The target is a YppE family protein from Neobacillus, or possibly one domain of it. The binding site lies mostly on helices, with an aromatic patch at F35 and F36, a mixed stretch from H78 to Y90, and charged residues such as K40, K47 and R97. All structures and binding changes here are computed by a model that judges predicted interfaces, and none is measured.

Target sequence: MDHSLPMMSEKLLSFNHFMLKKYEETKESGMEGDFFNEVKPFADSVKEINDSWRAAALDWIGRERPKNLHPNQIDTVHDHMEQLSVQAFYPQTSRKRFLDASKSIEYVLTVLLNHLNK

Starting minibinder, 64 residues: MSEKREILKIILKILRKAKKKGKGISKPTFDFVLNIVRKFSDSKENKKIAKEILKIAKELLKRN

The binder meets the target with its first two helices. Each mutant is built on the best design so far, the working design, and compared with it.

The first mutant is F32M, in helix 2, where the binder's phenylalanine rests against the target's F35, K40 and A43. The modeled swap appears to impair binding severely. The mutant cannot be placed reliably on the target, perhaps because a flexible chain is a poor substitute for a flat ring.

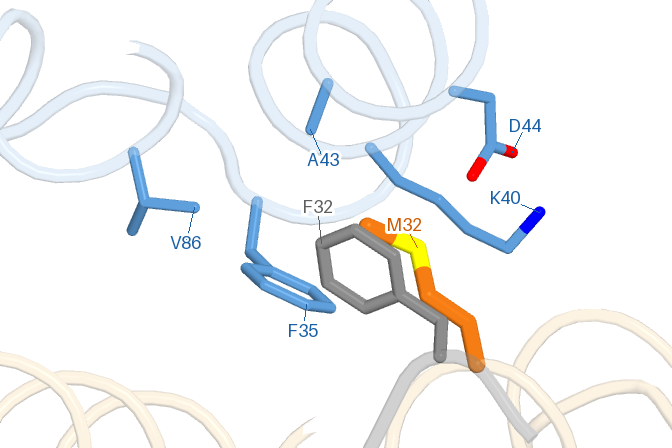
F32M near the target's F35, K40 and A43, with the old side chain gray, the new one orange and target residues blue. Throughout, dashed lines are the polar contacts of just the one model drawn; only those that persist from model to model count as bonds in the text.

F32W puts a larger ring against the same target residues. I'd call it a predicted loser for binding. Again no dependable pose emerges, though the penalty is smaller than with methionine. The spot may favor an aromatic ring of phenylalanine's size.

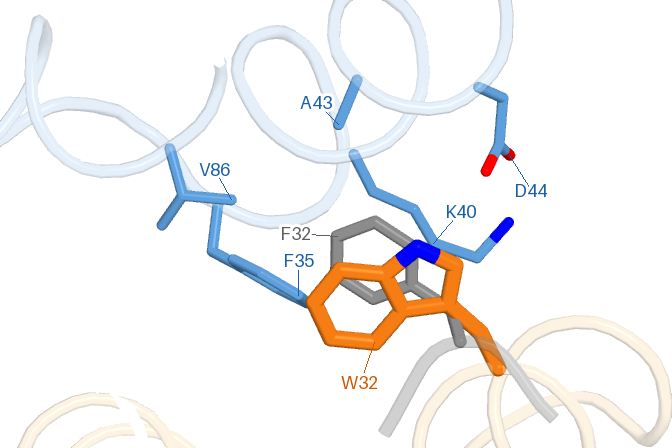
F32W beside the target's F35, K40 and A43.

I10M changes a helix 1 residue that lies against the target's E32, Y90 and Q92. As for this swap, the binder ends up binding worse in the prediction. Its placement is uncertain, but isoleucine's compact, branched shape plausibly suits the tyrosine better.

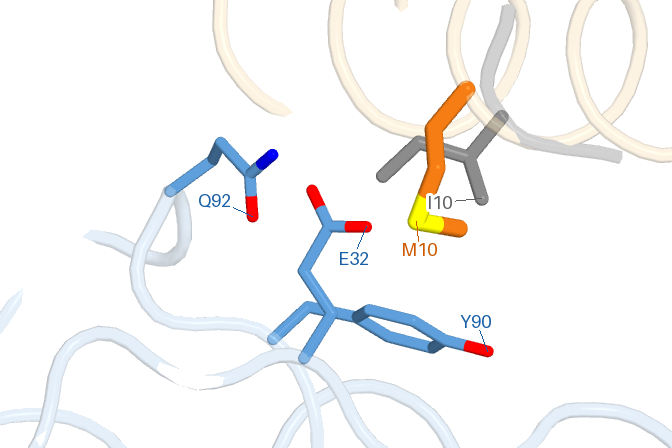
I10M with the target's E32, Y90 and Q92.

T29A shortens a helix 2 residue touching the target's F36 and K40. The model says it weakens the interface. There is no trustworthy pose to inspect, though alanine offers less surface to the ring and no polar group near the lysine.

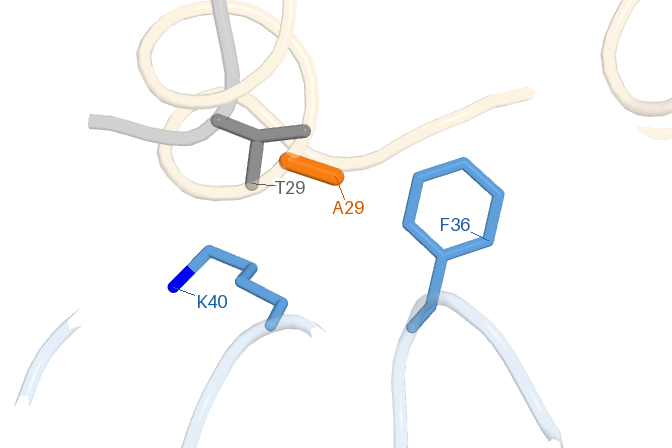
T29A next to the target's F36 and K40.

The binder's E3, early in helix 1, touches the target's T93 and forms a salt bridge with R97. If we introduce E3Y, the forecast is looser binding. The model finds no convincing pose. The charge pair is necessarily gone, and a rigid ring may offer little in exchange.

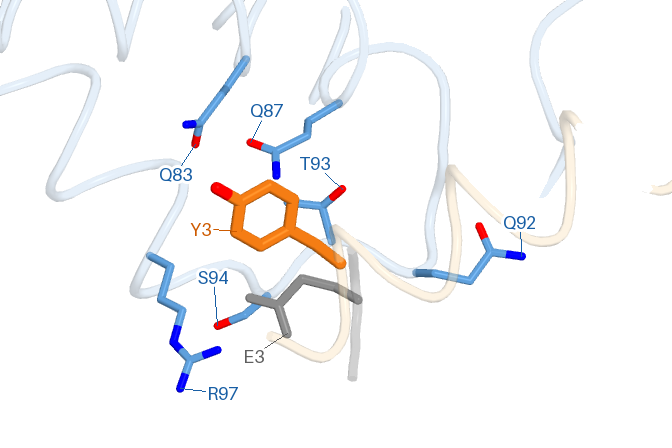
E3Y laid onto the earlier design's pose, near the target's Q87, T93 and R97.

F32I returns to the ring that sits against the target's F35, K40 and A43. Here is the model's call: binding is sharply down. The binding mode is unresolved, and the result suggests that hydrophobicity alone is not enough here.

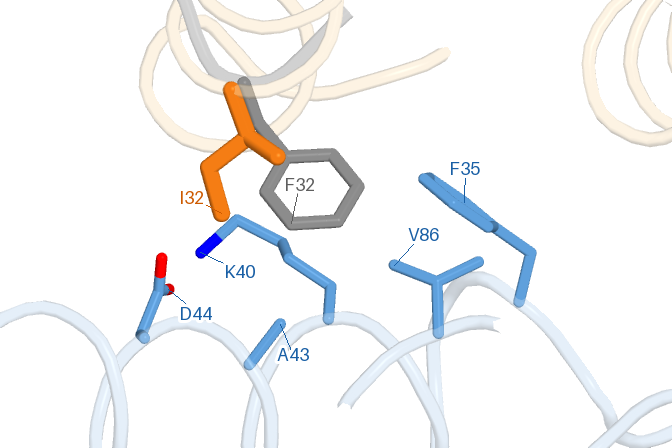
F32I facing the target's F35, K40 and A43.

The next mutant combines K4R and F32V. The binder's K4 only grazes the target's Q83 and Q87, while its F32 holds the contacts just described. The modeled pair appears to impair binding greatly, and it yields no reliable pose. The swaps are not separated, but valine is the likelier cause, given the other results at position 32.

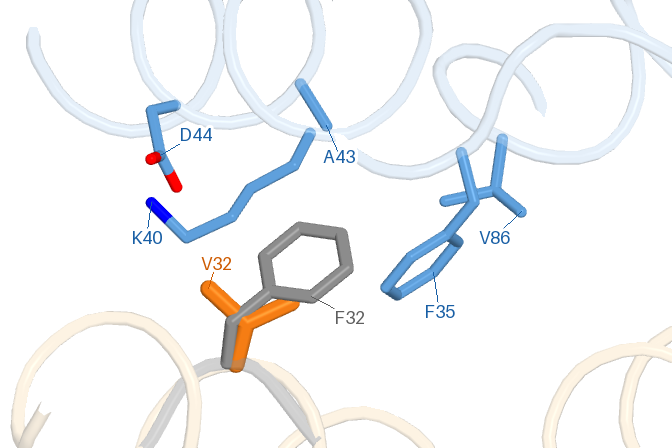
F32V laid onto the earlier design's pose, by the target's F35, K40 and A43.

E6M alters a helix 1 residue that leans on the target's Q92. I'd call it neutral for predicted binding. Methionine keeps that contact, while the binder's E3 picks up the target's S94 and its F40 loses Q87. In this pose the contact seems not to need a charge. The swap is not kept.

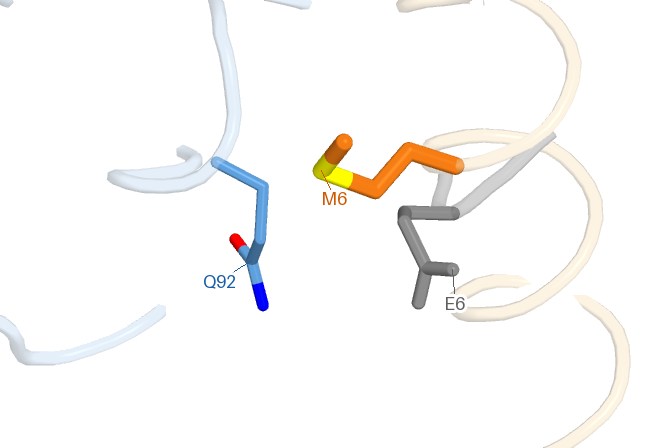
E6M alongside the target's Q92.

T29I replaces the threonine next to the target's F36 and K40 with a larger, nonpolar residue. With it, the binder is expected to end up binding worse. The pose is uncertain. Since alanine also does poorly, this position may prefer some polarity.

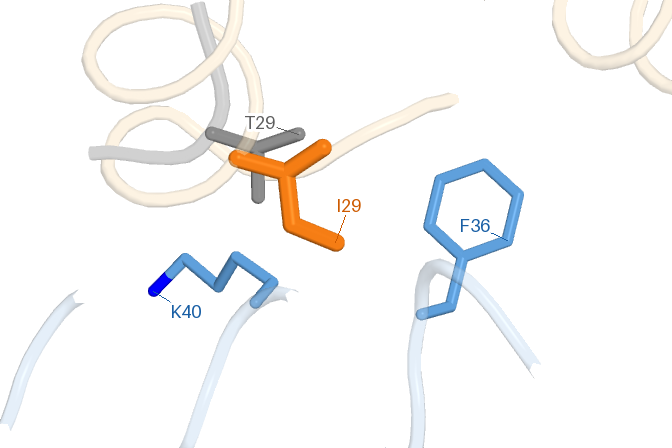
T29I near the target's F36 and K40.

E3M again removes the glutamate that touches the target's T93 and pairs with R97. The model says it strengthens the interface. The binder shifts, and its M3 settles against the target's Q83, L84, Q87 and R97, with a backbone hydrogen bond to Q87. The binder's M1 backbone now bonds to R97, its E6 bonds to Q87, and its I7 reaches Q83, although I10, I11 and F40 give up some contacts. A flexible nonpolar chain probably fits here in a way that tyrosine cannot. This mutant becomes the working design.

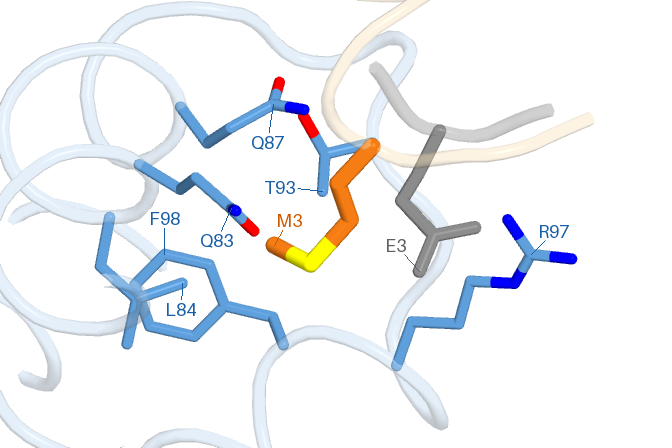
E3M with the old binder laid onto the new pose, among the target's Q83, L84, Q87 and R97.

In the shifted pose, the binder's I10 rests on the target's Y90. If we introduce I10G, the model predicts far looser binding. It cannot settle on a pose. Glycine removes the side chain and tends to destabilize helices, and either effect could matter.

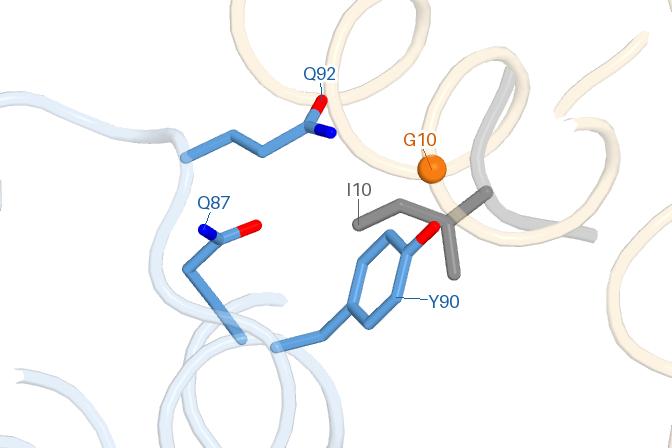
I10G close to the target's Q87, Y90 and Q92.

M3F and N35R come together. The binder's M3 lies against the target's Q83, L84, Q87 and R97, and its N35, in helix 2, hydrogen-bonds to E82. The computed call for the pair is that binding is down. The new ring reaches the target's T93 and F98 but leaves Q83, and the binder's E6 loses its bond to Q87. The arginine pairs with the target's D44 but also sits near the like-charged K47. Either swap could be responsible.

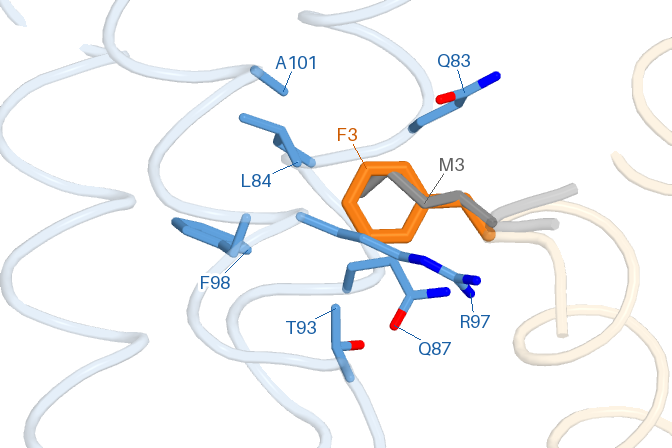
M3F amid the target's L84, Q87, T93, R97 and F98.

K39R changes a helix 2 lysine that forms a salt bridge with the target's E82 and lies close to its positive K47. The modeled swap appears to enhance binding. Arginine pairs with both D79 and E82 on the target, hydrogen-bonds to H78 and no longer crowds K47. Its broad charged tip can engage several partners at once, which likely suits this acidic patch. K39R joins E3M in the working design.

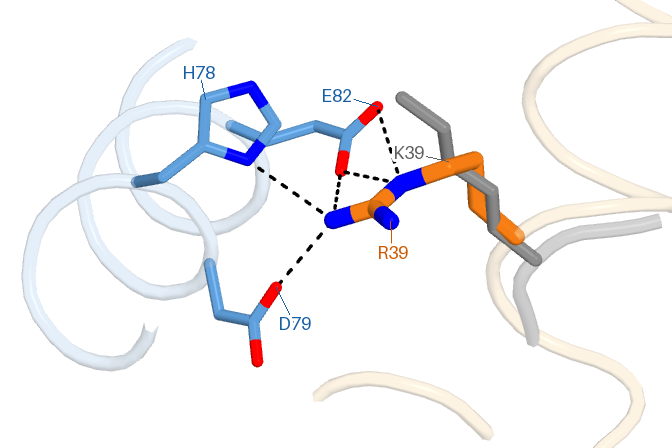
K39R with the target's H78, D79 and E82.

N35S shortens the binder residue that hydrogen-bonds to the target's E82. I'd call it a heavy loser for predicted binding. Serine only brushes the target's K47 and makes no bond to E82. That loss may contribute, but the contacts alone hardly explain so large a drop.

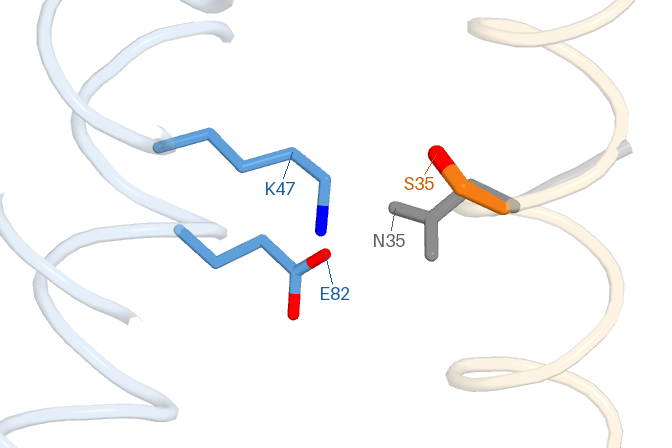
N35S near the target's K47 and E82.

I14V and T29E both border the target's aromatic patch. The binder's I14 touches F35, F36 and Y90, and its T29 touches F36 and K40. As for this pair, the binder ends up binding better in the model. Valine keeps both phenylalanines, glutamate keeps F36, and no salt bridge to K40 appears. The binder's I11 now meets F35, and its L15 and V33 meet F36, so the helices may be seating more closely around the rings. Neither swap can be credited alone, and both are carried forward. The binder's N35 also loses its bond to E82, so that bond seems dispensable.

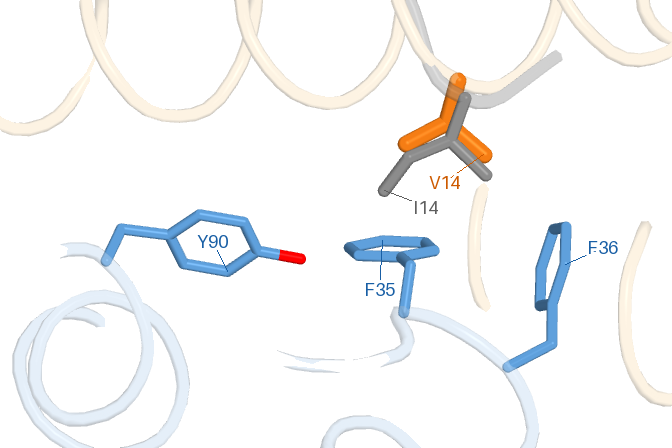
I14V against the target's F35, F36 and Y90.

The next mutant carries I11V and N35R. The binder's I11 sits on the target's F35, and its N35 now only skims K47 and E82. The model says the pair leaves the interface about as strong as before. Valine keeps its contact, and arginine forms salt bridges with the target's D44 and E82 while pressing near K47. Attraction and repulsion may roughly cancel. Neither swap is kept.

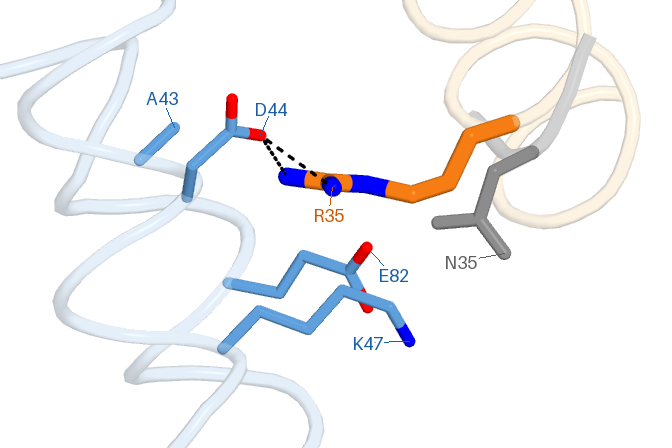
N35R among the target's D44, K47 and E82.

K4R returns, this time with I36L. The binder's K4 now lies against the target's Q83, while its I36 makes only glancing contact with F35. If we introduce both, we can expect steady binding. Arginine gains a salt bridge to the target's D79, and leucine stays peripheral. The binder's R39 already pairs with D79, so a second partner may add little. The working design stands.

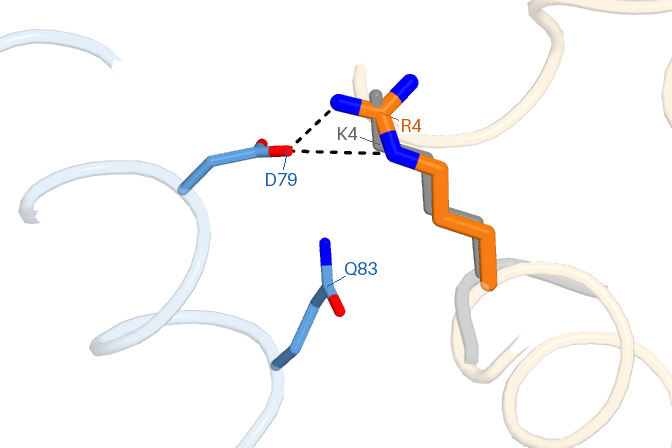
K4R beside the target's D79 and Q83.

Another mutant joins K4R, at the lysine touching the target's Q83, with I7T. The binder's I7 nestles against Q83, V86 and Q87. Here the prediction is that binding is down. Arginine again pairs with the target's D79 and adds a backbone hydrogen bond to Q83. Threonine keeps V86 and hydrogen-bonds to Q87, but it loses Q83, and the binder's E6 loses its own bond to Q87. Since K4R was tolerated alongside I36L, reduced nonpolar packing at position 7 is the likelier cause.

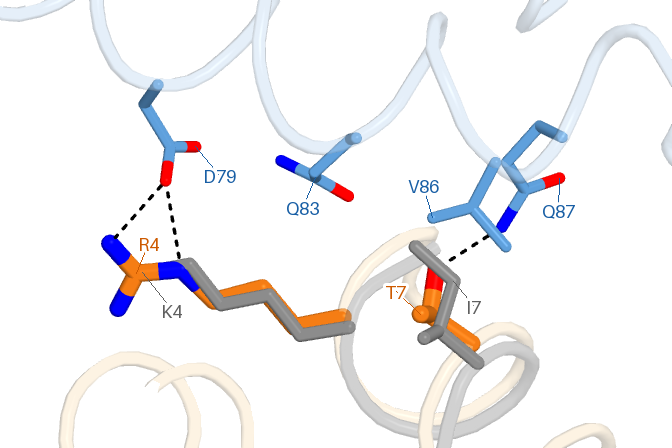
I7T and K4R with the target's D79, Q83, V86 and Q87.

K4R is also paired with I53A. The binder's K4 touches the target's Q83, whereas its I53, in helix 3, has no lasting target contact. The modeled pair appears to leave binding essentially unaffected. The salt bridge to the target's D79 recurs, and alanine stays out of the interface. The binder's E6, L15 and R39 lose contacts with R97, F36 and H78 respectively, which may offset any gain. These swaps are not kept.

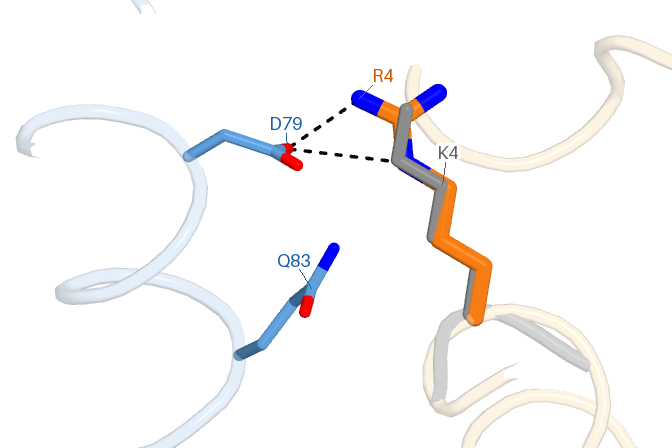
K4R near the target's D79 and Q83.

The best design overall carries E3M, I14V, T29E and K39R. It is predicted to bind far better than the starting design, and its interface is modeled with confidence.

Final sequence: MSMKREILKIILKVLRKAKKKGKGISKPEFDFVLNIVRRFSDSKENKKIAKEILKIAKELLKRN

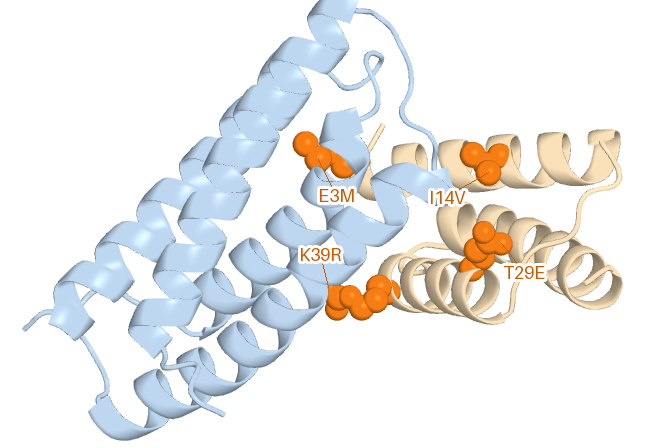
The final complex, with the target pale blue, the binder pale orange and the side chains that differ from the start as orange spheres.

The predictions favor a binder that covers the target's F35 and F36 with nonpolar side chains. Phenylalanine at binder position 32 beats every alternative tried, and I11, V14, L15 and V33 fill in around the target's rings. Glutamate at 29 is favored together with valine at 14, while alanine and isoleucine at 29 are disfavored.

Along helix 1, the model prefers flexible methionine at 3 against the target's L84 and its neighbors, isoleucine at 7 against V86, and isoleucine at 10 against Y90. On the polar side, it favors arginine at 39 for the target's H78, D79 and E82.

The predictions argue against serine at 35, methionine or glycine at 10, tyrosine at 3, and probably phenylalanine at 3 and threonine at 7. Extra salt bridges from arginine at 4 or 35 bring no predicted gain in the combinations tried, so a new charge pair is not by itself a reason to keep a swap.